The target is a ferric uptake regulation protein from Planctomycetaceae.

Target sequence: MVSELKTPHGNKNDYLNSKLSEPETEELRLVLKEVGLRCTKARLTVIQELKQASVPVSHAELADKLVPLGFDKATVFRNLVDLADAGLLRRIELGDHVWRFEWIAQETGSDEHPHFLCIVCGDVSCLRDLAFELPQLASADVFGEVTEILLKGQCSKCLTAAT

Starting nanobody, numbered sequentially rather than by an antibody scheme: QVQLVESGGGLVQAGGSLRLSCAASGSIDSIDTMGWYRQAPGKQRELVAVINRRGAALYADSVEGRSTISSDNAKNTVYLQLSSLKPEDTAVYYCNAAEESGNPYGDPIEYWGQGTQVTVSS

Every structure here is computed, and every statement about binding rests on a prediction of the interface, not a measurement.

The first variant changes Leu58 to Ile in CDR2, where the leucine packs against the target's Phe77, Leu80, Val81, Arg91 and Phe101. The predicted interaction is weakened. Isoleucine keeps the hydrophobic partners but misses Arg91, so branching nearer the backbone may fit this patch less well.

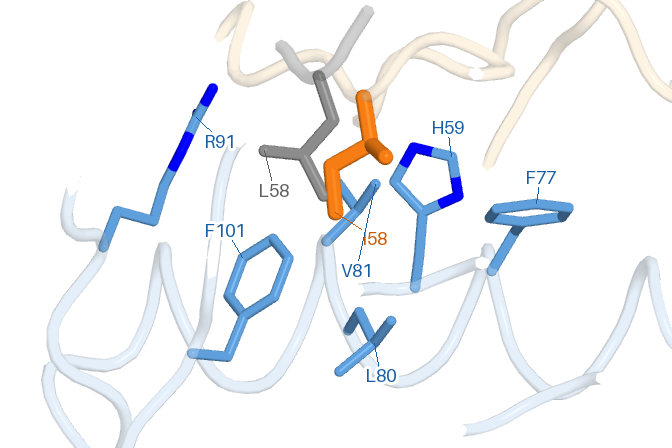
Leu58 to Ile beside target Phe77, Leu80, Val81, Arg91 and Phe101, with the old side chain gray, the new one orange and target residues blue. Dashes in these pictures mark polar contacts in a single prediction; the description keeps to bonds found in a majority of the models.

Next comes Val50 to Tyr, at a CDR2 position resting on target Phe77 and Val81. Predicted binding trails far behind the current lead, still the starting design. No reliable pose emerges, plausibly because the ring needs more room than the valine occupies.

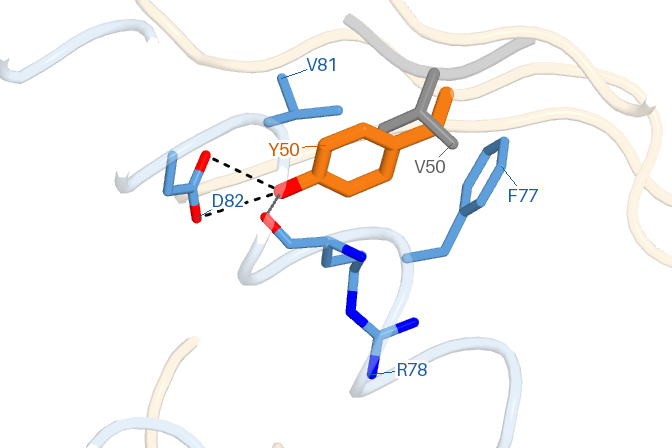
Val50 to Tyr near target Phe77, Arg78, Val81 and Asp82.

In CDR1, Thr33 lies against target Arg78. If Thr33 to Ser is made, binding is expected to be better, and this variant becomes the current lead. Serine only grazes Arg78, so the contacts do not explain the gain.

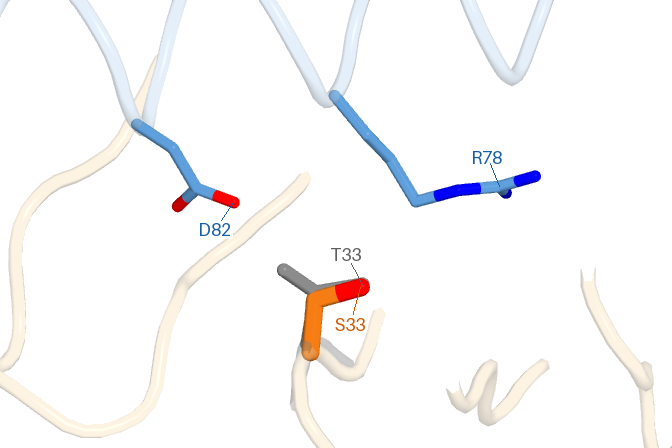
Thr33 to Ser near target Arg78 and Asp82.

Arg54 to Gln alters a CDR2 residue that packs against target Asp85 and forms a salt bridge with it. The result is predicted to be a looser binder. Glutamine hardly reaches Asp85, and losing the charge pair is the likely cost.

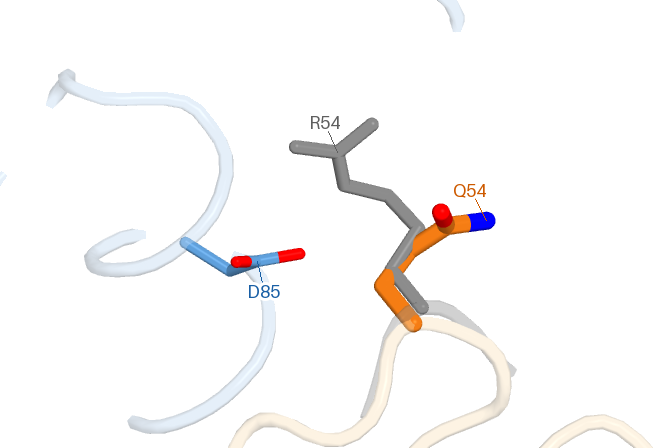
Arg54 to Gln beside target Asp85.

Arg54 to Asn with Leu58 to Val changes both that salt-bridging residue and the leucine on the target's Phe77 patch. Together they are predicted to impair binding severely. There is no dependable pose; lost charge and reduced hydrophobic reach could both contribute.

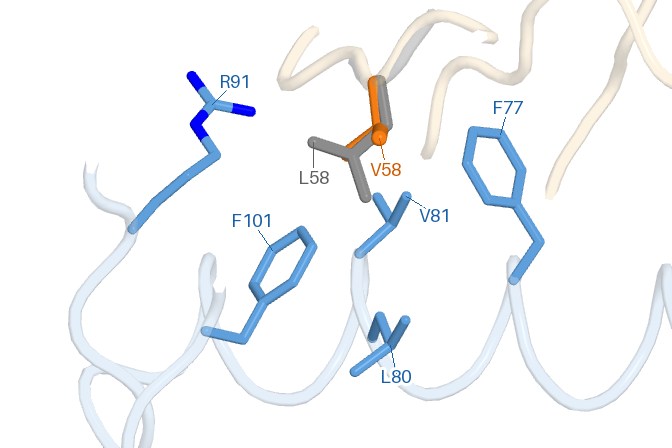
Leu58 to Val among target Phe77, Leu80, Val81, Arg91 and Phe101.

Leu58 to His is paired with Glu100 to Thr in CDR3, where the glutamate bridges to target Arg38 and Arg43 but sits near the like-charged Asp82. The modelled interaction is greatly weakened, with no convincing placement. A polar ring on a hydrophobic patch and a missing acid are both suspects.

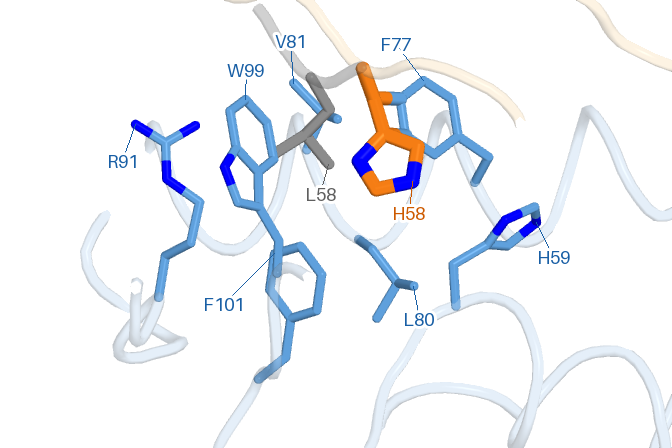
Leu58 to His near target Phe77, Leu80, Val81, Trp99 and Phe101.

Ser33 to Arg and Leu58 to Phe replace the light touch on target Arg78 and the leucine on the Phe77 patch. Predicted binding falls well short of the current lead, and the pose is uncertain. Repulsion from Arg78 or crowding by the new ring could be responsible.

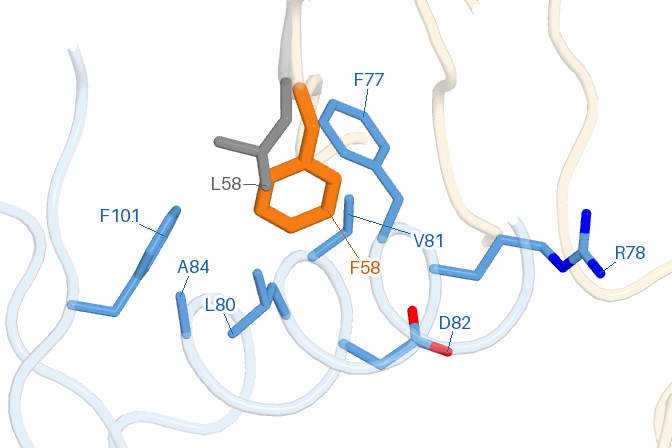
Leu58 to Phe, with the variant laid onto the earlier pose, near target Phe77, Leu80, Val81 and Phe101.

Ser33 to Phe comes with Tyr105 to Arg. The serine skims target Arg78, while the CDR3 tyrosine packs against target Lys41. With both mutations, binding is expected to be comparable, and the current lead stays. Phe33 covers target Arg78, Val81 and Asp82, but Arg105 scarcely meets Lys41, and the binder's Glu100 loses its bridge to Arg38. Gains and losses may cancel, though position 33 can evidently hold a ring.

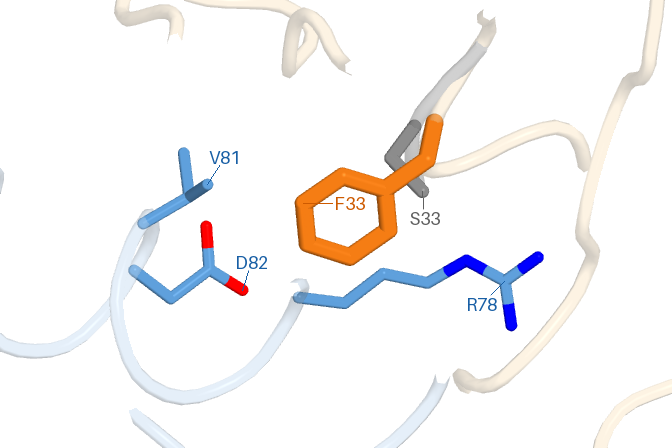
Ser33 to Phe against target Arg78, Val81 and Asp82.

Tyr105 to Phe removes just the hydroxyl from the ring on target Lys41. This variant is predicted to bind about as tightly as the current lead and is not carried forward. The ring keeps Lys41 and adds target Asn13, suggesting that the hydroxyl matters little.

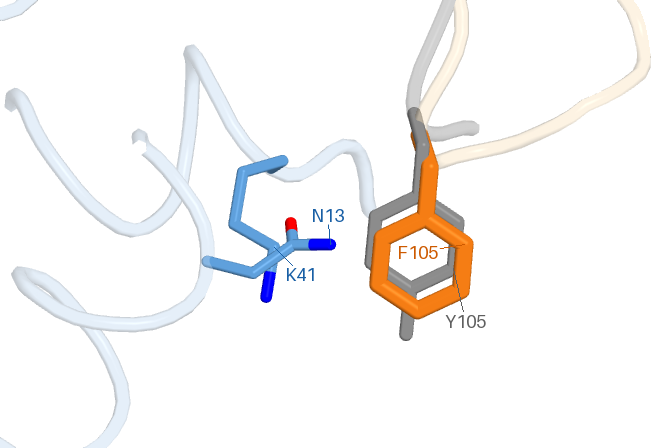
Tyr105 to Phe beside target Asn13 and Lys41.

Ala56 to Tyr and Glu100 to Asp change a CDR2 residue touching target Asp85 and the CDR3 acid near target Arg38, Arg43 and Asp82. The pair is predicted to improve binding, and joins Ser33 in the current lead. Tyr56 spreads across Val81, Ala84 and Asp85 on the target helix. Asp100 keeps the Arg38 bridge, gives up Arg43 and is clear of Asp82, while the binder's Tyr105 gains a backbone hydrogen bond to target Ala42. Broader packing and less repulsion may both help, but this variant cannot separate them.

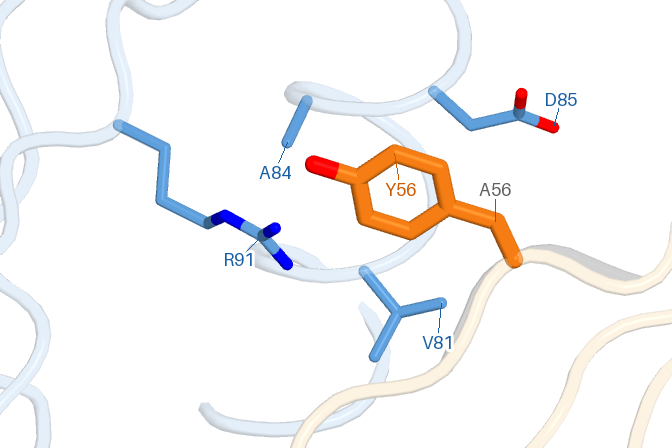
Ala56 to Tyr near target Val81, Ala84, Asp85 and Arg91.

Ser33 to Tyr with Leu58 to Tyr revisits the positions next to target Arg78 and the Phe77 patch. The computed interaction is much weakened, leaving no trustworthy pose. Since a ring at 33 has been accommodated before, suspicion falls more on Tyr58, though neither is tested alone.

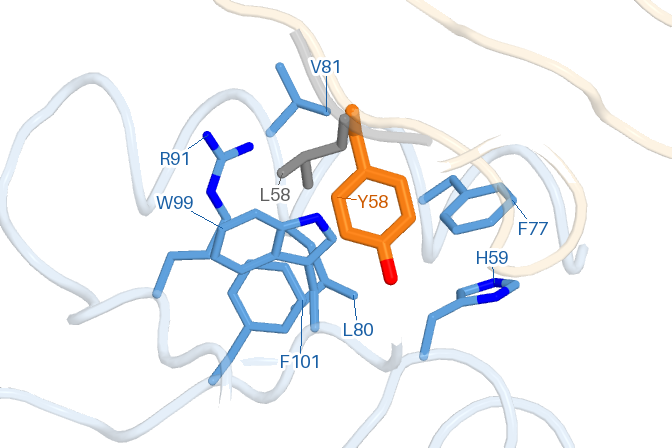
Leu58 to Tyr near target Phe77, Leu80, Val81, Trp99 and Phe101.

Tyr56 to Ala and Asp100 to Gly pare back the ring on target Val81, Ala84 and Asp85 and the acid on target Arg38. Predicted binding trails the current lead. Ala56 retains only Asp85 and Gly100 makes no lasting contact, so either loss may account for the drop.

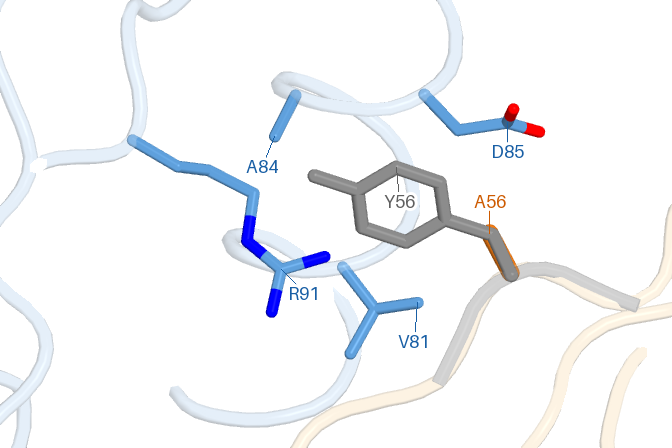
Tyr56 to Ala near target Val81, Ala84, Asp85 and Arg91.

Gly106 in CDR3 brushes target Arg38, Thr40 and Thr75. If Gly106 to Gln is made, binding is expected to be far poorer. Glutamine finds no steady partner, and the backbone hydrogen bond from the binder's Asn103 to Arg38 disappears. The loop may need glycine's conformational freedom to sit properly.

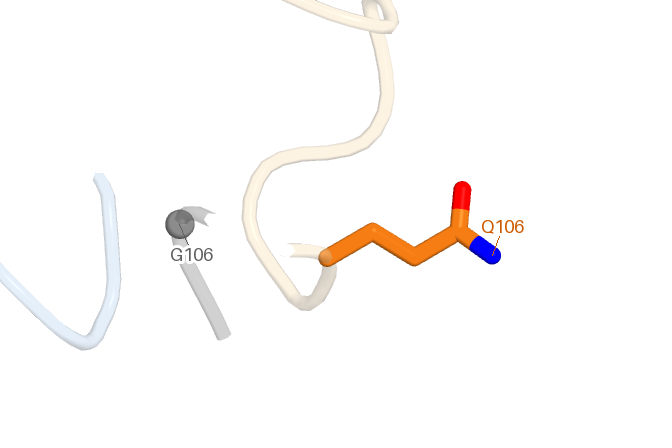
Gly106 to Gln, with the old binder laid onto the new pose and no target residue close enough to draw.

Asp107 to Tyr replaces a CDR3 residue that hydrogen bonds to target His9. The result is predicted to be a much looser binder, with no credible pose. A small acid probably suits this lysine-bearing stretch of the target better than a bulky neutral ring.

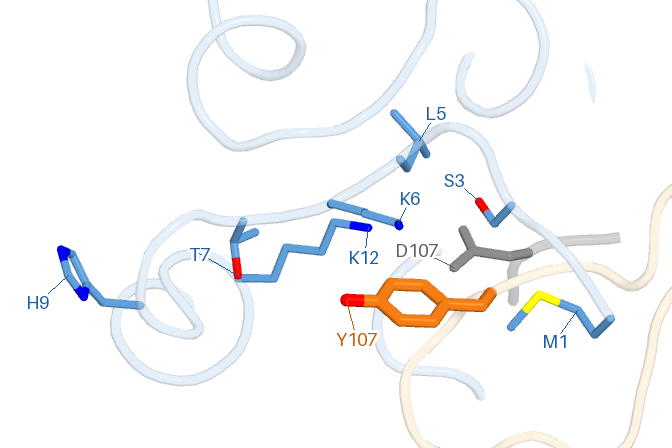
Asp107 to Tyr near target Lys6, Thr7, His9 and Lys12.

Leu58 to Arg puts a charge at the position packing on target Phe77, Leu80, Val81, Arg91 and Phe101. It is predicted to impair binding. The nanobody docks differently, with Arg58 against target Gly36, Leu37 and Ala86, perhaps because a cation is unwelcome on a hydrophobic patch bordered by Arg91.

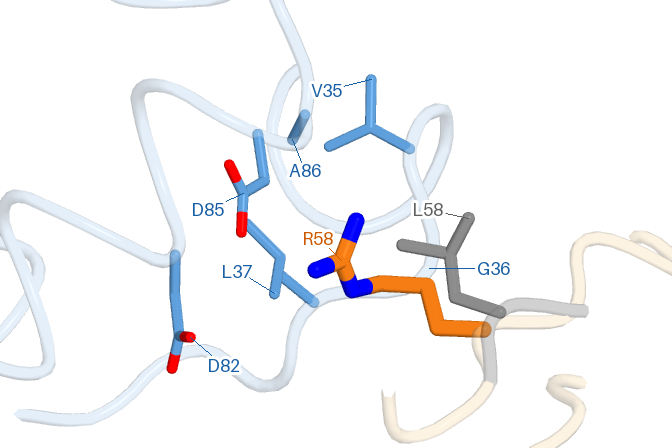
Leu58 to Arg, with the old binder laid onto the new pose, near target Gly36, Leu37, Asp85 and Ala86.

Ala98 to Leu and Pro108 to Phe enlarge two CDR3 residues, the alanine packed on target Arg78 and the proline just touching Thr75 and Arg78. The predicted interaction is sharply weakened. No pose is well supported; crowding around Arg78 or loss of the proline's hold on loop shape could be the cause.

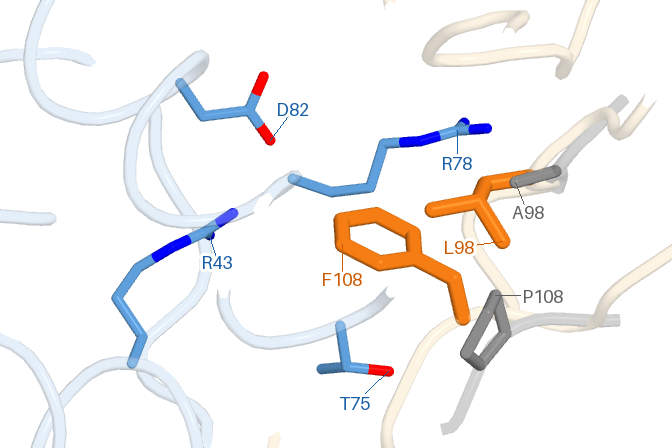
Pro108 to Phe and Ala98 to Leu near target Arg43, Thr75, Arg78 and Asp82.

Tyr56 to Gly removes the side chain covering target Val81, Ala84 and Asp85. Modelled binding lags far behind the current lead. Glycine makes only faint contact with Val81 and Asp85, which supports a role for the ring. The drop exceeds that of the alanine-containing variant, so added CDR2 flexibility may also count.

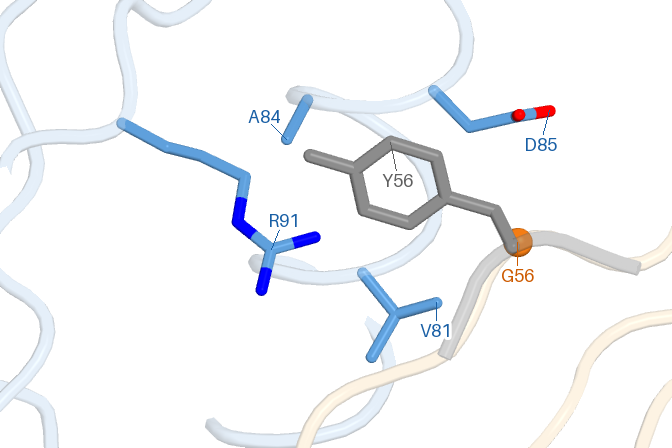
Tyr56 to Gly near target Val81, Ala84, Asp85 and Arg91.

The best design overall carries Thr33 to Ser, Ala56 to Tyr and Glu100 to Asp. It is predicted to bind far better than the starting nanobody, with a confidently modelled interface.

Final sequence: QVQLVESGGGLVQAGGSLRLSCAASGSIDSIDSMGWYRQAPGKQRELVAVINRRGYALYADSVEGRSTISSDNAKNTVYLQLSSLKPEDTAVYYCNAAEDSGNPYGDPIEYWGQGTQVTVSS

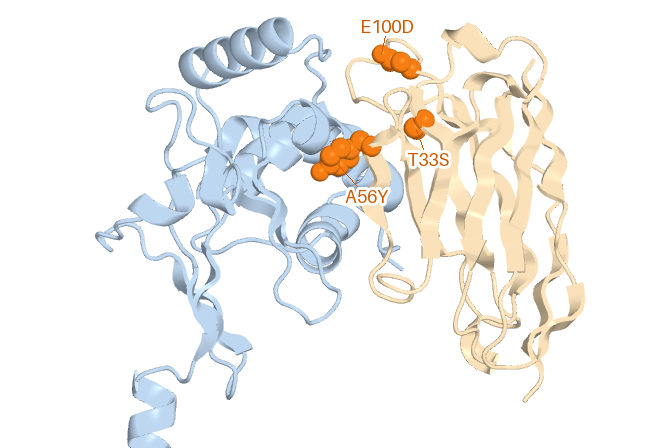
The whole final complex, with the target pale blue, the binder pale orange and side chains that differ from the start as orange spheres.

The predictions favor a binder that fits closely along the target helix from Ala74 to Asp85. On the binder, that means leucine at 58 for the patch around target Phe77, compact Val50 beside it, and tyrosine at 56 across target Val81, Ala84 and Asp85. The binder's Arg54 supplies a positive charge for target Asp85, and its Asn52 hydrogen bonds to Asp82 and Asp85. Serine is preferred to threonine at 33. The framework contributes too, with Tyr37 and Leu47 on the same target helix and Asp61 and Glu64 on the target loop around Trp99.

In CDR3, the favored designs offer acids to the target's basic and polar residues: Asp100 to Arg38, Glu110 to Arg78 and Asp107 to His9. The loop's backbone bonds to target Arg38, Lys41 and Ala42, and either tyrosine or phenylalanine serves at 105. The predictions argue against replacing the binder's Leu58 or Gly106, neutralizing Arg54, stripping Tyr56, or adding bulk at 50, at 107, or at 98 and 108 together.